Target, Immunity protein 35 from Kibdelosporangium: MSDINAQVAEQAPRLFATVVTTGSGETTIIGWGMEFEDSAYMVTADGRNQYFLAEAENALMYIRSGPDVTPDLVFLDSRD

Starting antibody Fv: VH: EVQLLESGGGLVQPGGSLRLSCAASGFTLSSYRMSWVRQAPGKGLEWVSAISHHWGRKYYADSVKGRFTISRDNSKNTLYLQMNSLRAEDTAVYYCAKHHLGLDYWGQGTLVTVSS VL: DIQMTQSPSSLSASVGDRVTITCRASQSVTGPANWYQQKPGKAPKLLIYAIRHLQSGVPSRFSGSGSGTDFTLTISSLQPEDFATYYCQQNDPNKRETFGQGTKVEIK

The prefixes H: and L: mark the antibody's heavy and light chains, each numbered sequentially; unprefixed residues belong to the target. The site is largely acidic. Heavy-chain loop CDR-H2 faces Arg14 and the stretch from Glu35 to Asp38, while CDR-H3 meets Glu57, Asp72 and Leu73. The light chain covers a nonpolar patch of Leu60, Met61 and Pro71. All structures and outcomes here come from computer prediction, not laboratory measurement.

## Round 1

What happens when two histidines give way to smaller side chains, in H:H54V and L:H53T?

Prediction: The pair is computed to be unfavorable, so the starting design remains the running best. H:His54 lies against Arg14, and L:His53 against Ser65 and Pro71. The variant cannot be placed reliably on the target, so its contacts offer no explanation.

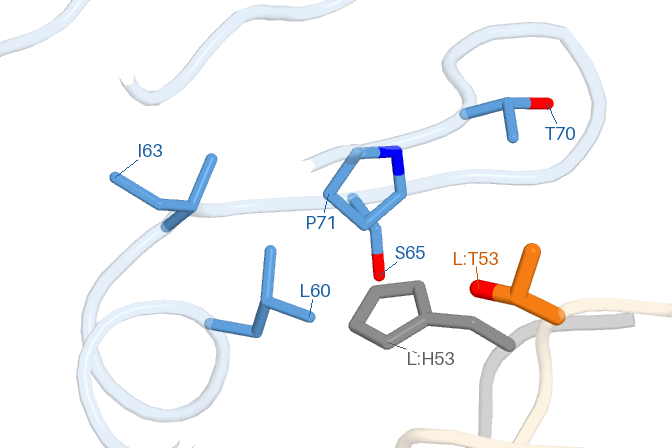
L:H53T, old side chain gray and new orange, with target residues Leu60, Ile63, Ser65 and Pro71 in blue. Here and below, any dashes link polar atoms that lie close in one sampled model; the discussion ignores those that don't recur across predictions.

## Round 2

How does the design fare with H:H99R in CDR-H3 and L:Y49F in the framework?

Prediction: The modelled interaction gets stronger, and both swaps are carried forward. H:Arg99 replaces histidine's hydrogen bond and packing at Glu57 with a salt bridge, a natural match for a carboxylate. L:Phe49 rests on Pro71, giving up tyrosine's hydrogen bond to that residue's backbone and its contact with Leu60. Salt bridges from H:Arg33 and L:Lys95 to Glu55 disappear. This round alone cannot divide the credit.

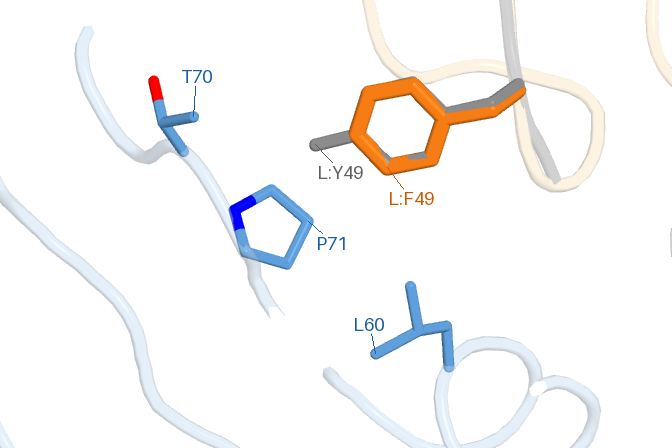
L:Y49F beside Leu60, Thr70 and Pro71.

## Round 3

What if L:F49Y restores the hydroxyl while H:Arg99 stays?

Prediction: The reversal is a predicted loss, and L:Phe49 is kept. Tyrosine regains Leu60 and the hydrogen bond to the Pro71 backbone, but elsewhere H:Thr28 loses Asp80 and L:Pro32 loses Glu57. This isolates a preference for phenylalanine, perhaps because the hydrogen bond does not repay the cost of taking a hydroxyl out of water.

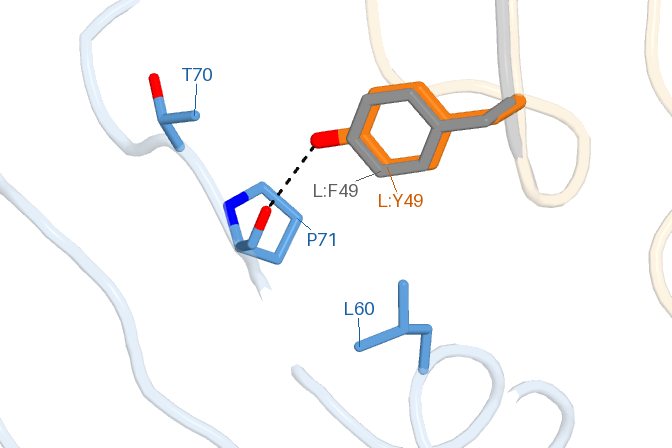
L:F49Y beside Leu60, Thr70 and Pro71.

## Round 4

What does H:G102E, an added acid in CDR-H3, do?

Prediction: It is predicted to be harmful and is dropped. H:Gly102 only grazes Glu57, and the glutamate finds no lasting partner. Neighboring H:Leu101 stops packing against Glu57. Charge repulsion or a change in loop shape could be responsible.

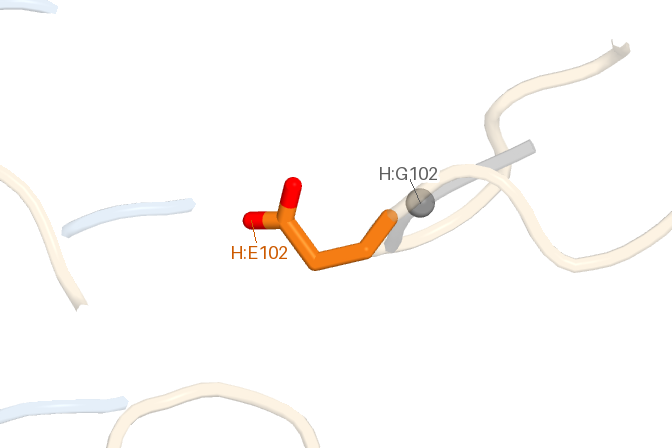
H:G102E, with no target residue near enough to draw.

## Round 5

How does H:H54I, a branched hydrocarbon in CDR-H2, compare with the running best?

Prediction: It brings a predicted gain and joins the running best. H:His54 has no persistent contact at this stage, whereas isoleucine nestles among Arg14, Glu35, Phe36 and Glu37, its backbone hydrogen bonding to Arg79. H:Ser52 and the H:Trp55 backbone also gain hydrogen bonds to Glu37. Charged side chains have nonpolar stems, which may explain why isoleucine suits such polar surroundings.

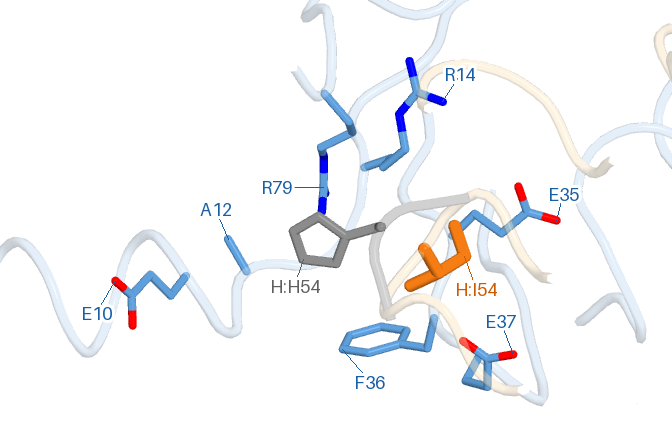
H:H54I among Arg14, Glu35, Phe36, Glu37 and Arg79.

## Round 6

What follows from putting a flexible methionine in CDR-L2, with L:H53M?

Prediction: The modelled interaction gets weaker, so histidine stays. Methionine preserves the packing against Ser65 and Pro71, but loses that against Leu60 and the hydrogen bonds to the Leu60 and Ile63 backbones. Salt bridges to Glu55 return elsewhere, apparently without making up the difference.

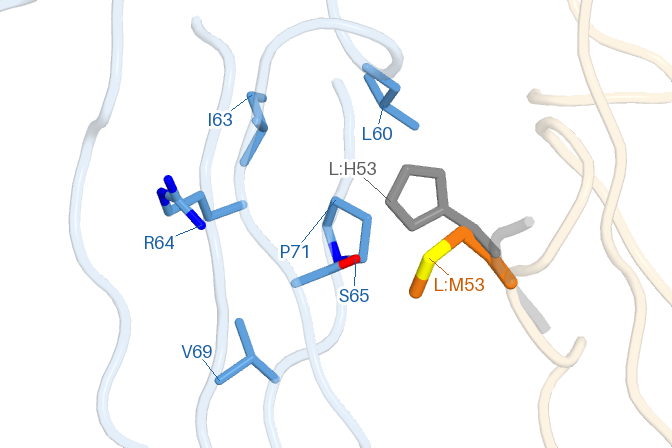
L:H53M near Leu60, Ile63, Ser65 and Pro71.

## Round 7

What is the effect of pairing a polar swap, H:I54N, with a shortening one, H:L101V?

Prediction: Together they are computed to be unfavorable, and neither is kept. Asparagine merely brushes the Glu35 to Glu37 stretch where isoleucine packs. Valine holds on to Leu60 but loses leucine's contacts with Glu57 and Leu73. Both positions shed packing, so either could account for the result.

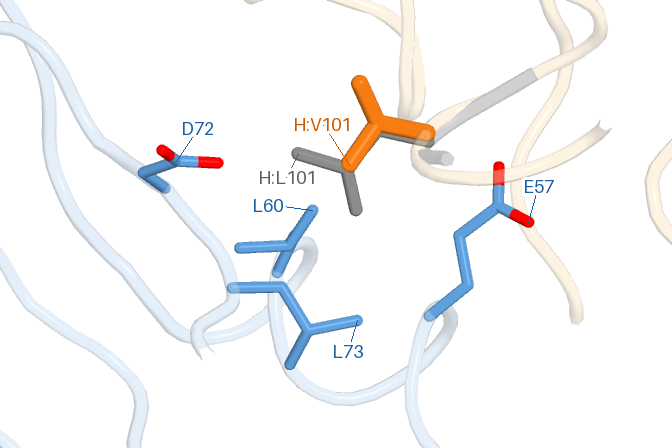
H:L101V with Glu57, Leu60, Asp72 and Leu73.

## Round 8

How does a nonpolar ring fare in place of histidine, in L:H53F?

Prediction: The swap is predicted to be harmless, leaving the running best unchanged. Phenylalanine forfeits the hydrogen bonds to the Leu60 and Ile63 backbones and lies against Ile63 and Pro71. Methionine loses the same bonds and fares worse, so a flat ring may matter more here than hydrogen bonding.

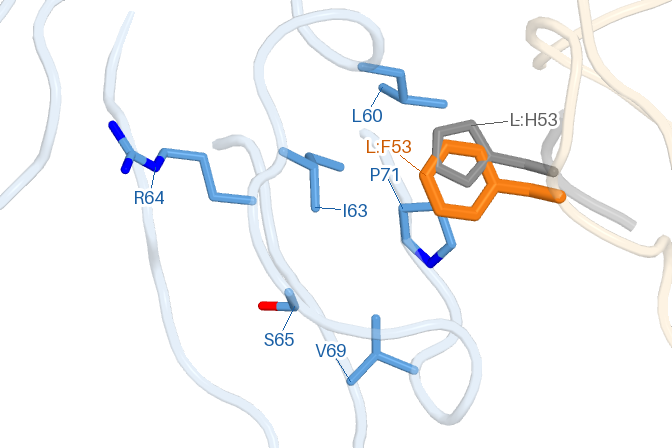
L:H53F near Leu60, Ile63, Ser65 and Pro71.

## Round 9

What happens with threonine in two heavy-chain loops, through H:S52T and H:R99T?

Prediction: A large predicted loss rules the pair out. H:Thr52 lacks serine's hydrogen bond to Glu37, and the short, neutral H:Thr99 cannot reproduce the salt bridge to Glu57. H:Ile54 also comes away from Glu35, Phe36 and Glu37. The disruption spans both loops, and neither swap can be blamed alone.

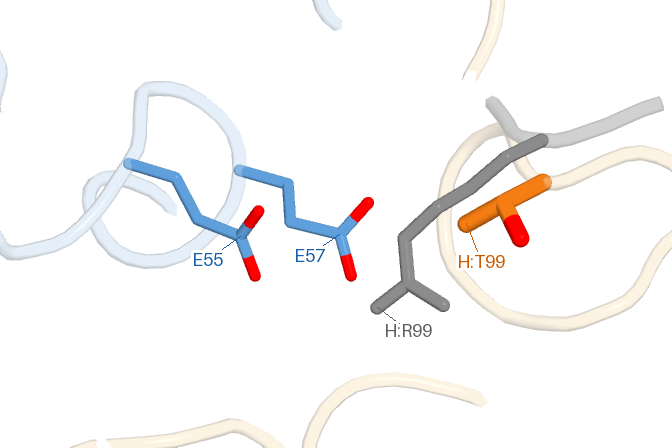
H:R99T with Glu55 and Glu57.

## Round 10

What comes of removing an acid from CDR-L3, with L:E97I?

Prediction: The change is computed to be neutral and is not adopted. Neither glutamate nor isoleucine engages the target consistently. Some contacts shift elsewhere, but this position seems to contribute little to the interface.

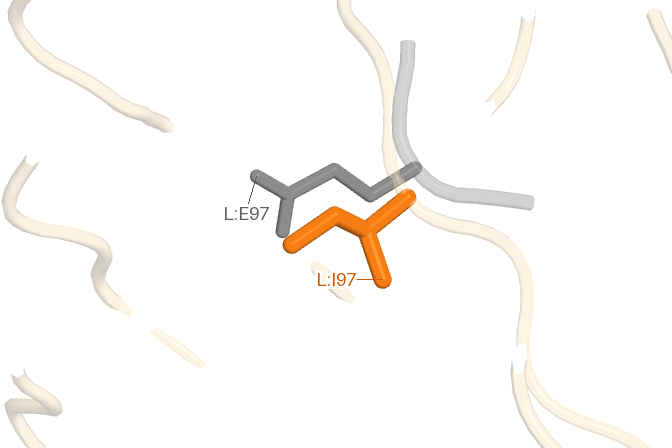
L:E97I, with no target residue near enough to draw.

## Round 11

How does the design respond to H:I54K together with L:H53Y?

Prediction: The modelled interaction is about as strong as before, and the running best stands. Lysine exchanges isoleucine's contacts for hydrogen bonds to the Glu10 and Ala12 backbones. Nearby hydrogen bonds to Glu37 vanish, while H:His53 gains one to Arg14. Of the contacts made by L:His53, tyrosine retains only Pro71. CDR-H2 may have a second workable arrangement, although the two swaps could also be offsetting each other.

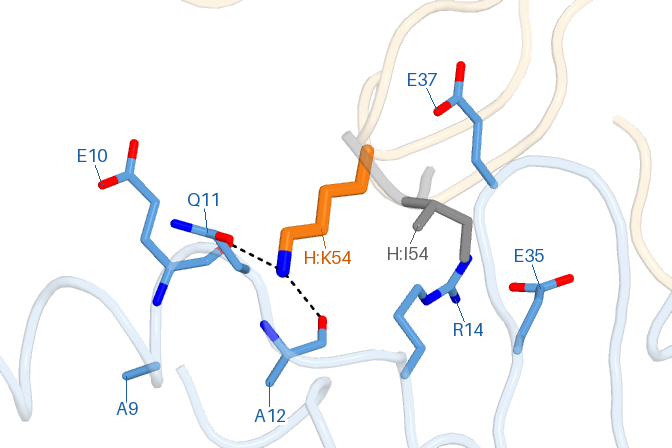
H:I54K among Glu10, Ala12, Arg14, Glu35 and Glu37.

## Round 12

What results from combining H:S52A with L:F49N?

Prediction: The combination is predicted to be very harmful and is discarded. Alanine has no hydroxyl to offer Glu37, and H:Ile54 loses packing against Arg14, Glu35 and Phe36. Asparagine scarcely reaches Leu60, on which L:Phe49 now rests. As in round 9, replacing H:Ser52 coincides with dislodging H:Ile54, suggesting that serine supports the loop, though neither round isolates it.

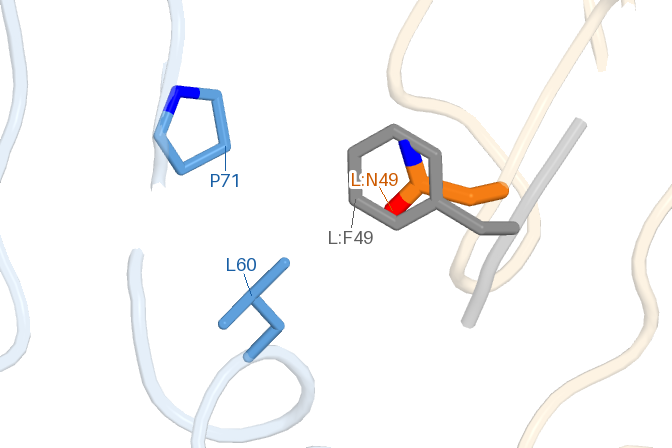
L:F49N beside Leu60 and Pro71.

## Round 13

What do two large aromatics, H:H100W and L:K95Y, do to the interface?

Prediction: They are computed to be strongly unfavorable, and both are dropped. H:His100 hydrogen bonds to Asp72 and the Leu73 backbone while packing against Leu73, and L:Lys95 bonds to the Ala54 backbone. Tryptophan may be too bulky for histidine's place, but the variant yields no dependable structure in which to check this.

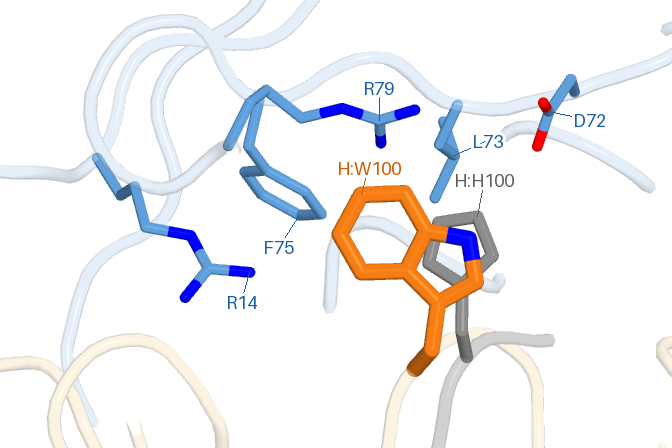
H:H100W with Arg14, Asp72, Leu73 and Phe75.

## Round 14

What if the glycine in CDR-H2 acquires a side chain, through H:G56L?

Prediction: The modelled interaction weakens, so glycine stays. H:Gly56 skims Glu37, while leucine makes no stable contact. H:Ser52 loses its bond to Glu37, and H:His53 and H:Ile54 lose contacts with Glu35. Glycine probably permits a loop shape that leucine resists.

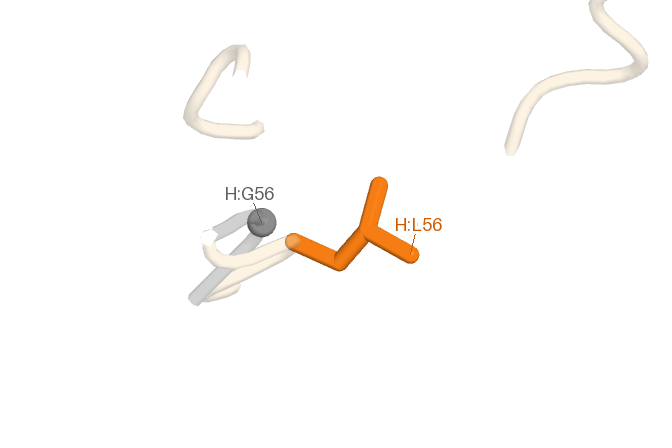
H:G56L, with no target residue near enough to draw.

## Round 15

Where do H:Y59F in CDR-H2 and L:G31P in CDR-L1 leave the design?

Prediction: The result is a predicted loss, and neither swap is retained. Removing the H:Tyr59 hydroxyl removes a hydrogen bond to Glu37. L:Gly31 lightly touches Asn58 and Met61, and proline is similarly peripheral, near Glu55 and Asn58. The missing bond is a plausible cause, but so is proline's rigid backbone.

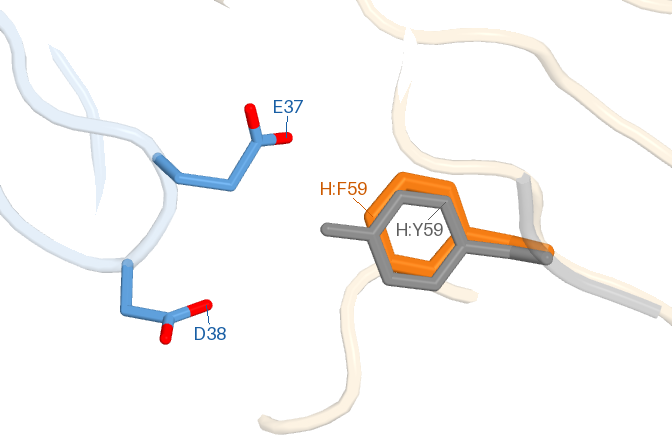
H:Y59F beside Glu37 and Asp38.

## Round 16

What is the outcome of H:S31D in CDR-H1 with H:R57K in CDR-H2?

Prediction: The pair is computed to be favorable and enters the running best. Aspartate keeps serine's hydrogen bonds, to Ser78 and through its own backbone to Arg14. It adds packing against Ser78 and a bond to the Arg79 backbone. Lysine stays against Glu37 but loses arginine's salt bridge to Asp38. The nearby target arginines may make an acid welcome here, though neither swap is tested alone.

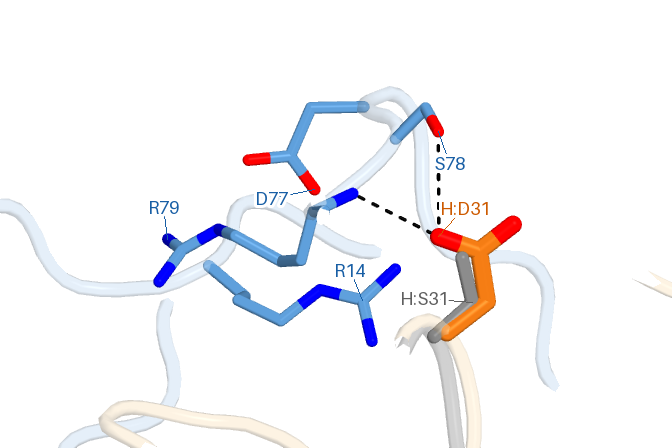
H:S31D with Arg14, Asp77, Ser78 and Arg79.

## The final design

The overall best carries H:S31D, H:H54I, H:R57K, H:H99R and L:Y49F. It shows a large predicted gain over the start, and its interface is modelled with confidence.

Final sequences: VH: EVQLLESGGGLVQPGGSLRLSCAASGFTLSDYRMSWVRQAPGKGLEWVSAISHIWGKKYYADSVKGRFTISRDNSKNTLYLQMNSLRAEDTAVYYCAKRHLGLDYWGQGTLVTVSS VL: DIQMTQSPSSLSASVGDRVTITCRASQSVTGPANWYQQKPGKAPKLLIFAIRHLQSGVPSRFSGSGSGTDFTLTISSLQPEDFATYYCQQNDPNKRETFGQGTKVEIK

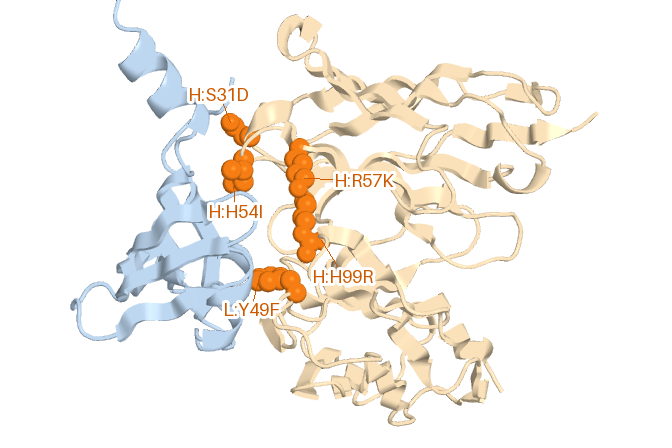
The final complex, target pale blue and binder pale orange, with side chains that differ from the start as orange spheres.

## What this target wants

In CDR-H2, the predictions favor nonpolar packing surrounded by hydrogen bonds. H:Ile54 fits against Arg14 and Glu35 to Glu37, with the ring of H:Trp55 alongside, while the hydroxyls of H:Ser52 and H:Tyr59 hold Glu37. H:Lys54 is tolerated in the one pairing tried.

In CDR-H3, the favored design sets positive H:Arg99 against Glu57, polar H:His100 against Asp72, and nonpolar H:Leu101 across Leu60 and Leu73. In CDR-H1, H:Asp31 meets Ser78 and Arg79. Evidence for these positions, and for the two hydroxyls, comes from paired swaps, so their individual worth is less certain.

Over Leu60 and Pro71, the predictions favor light-chain rings: L:Phe49 rather than tyrosine, and L:His53 or phenylalanine rather than methionine.

They argue against leucine in place of H:Gly56 and glutamate in place of H:Gly102, where neither newcomer engages the target and neighbors lose contacts. Most of all, they disfavor the pairs tried that replace H:Ser52 or enlarge H:His100.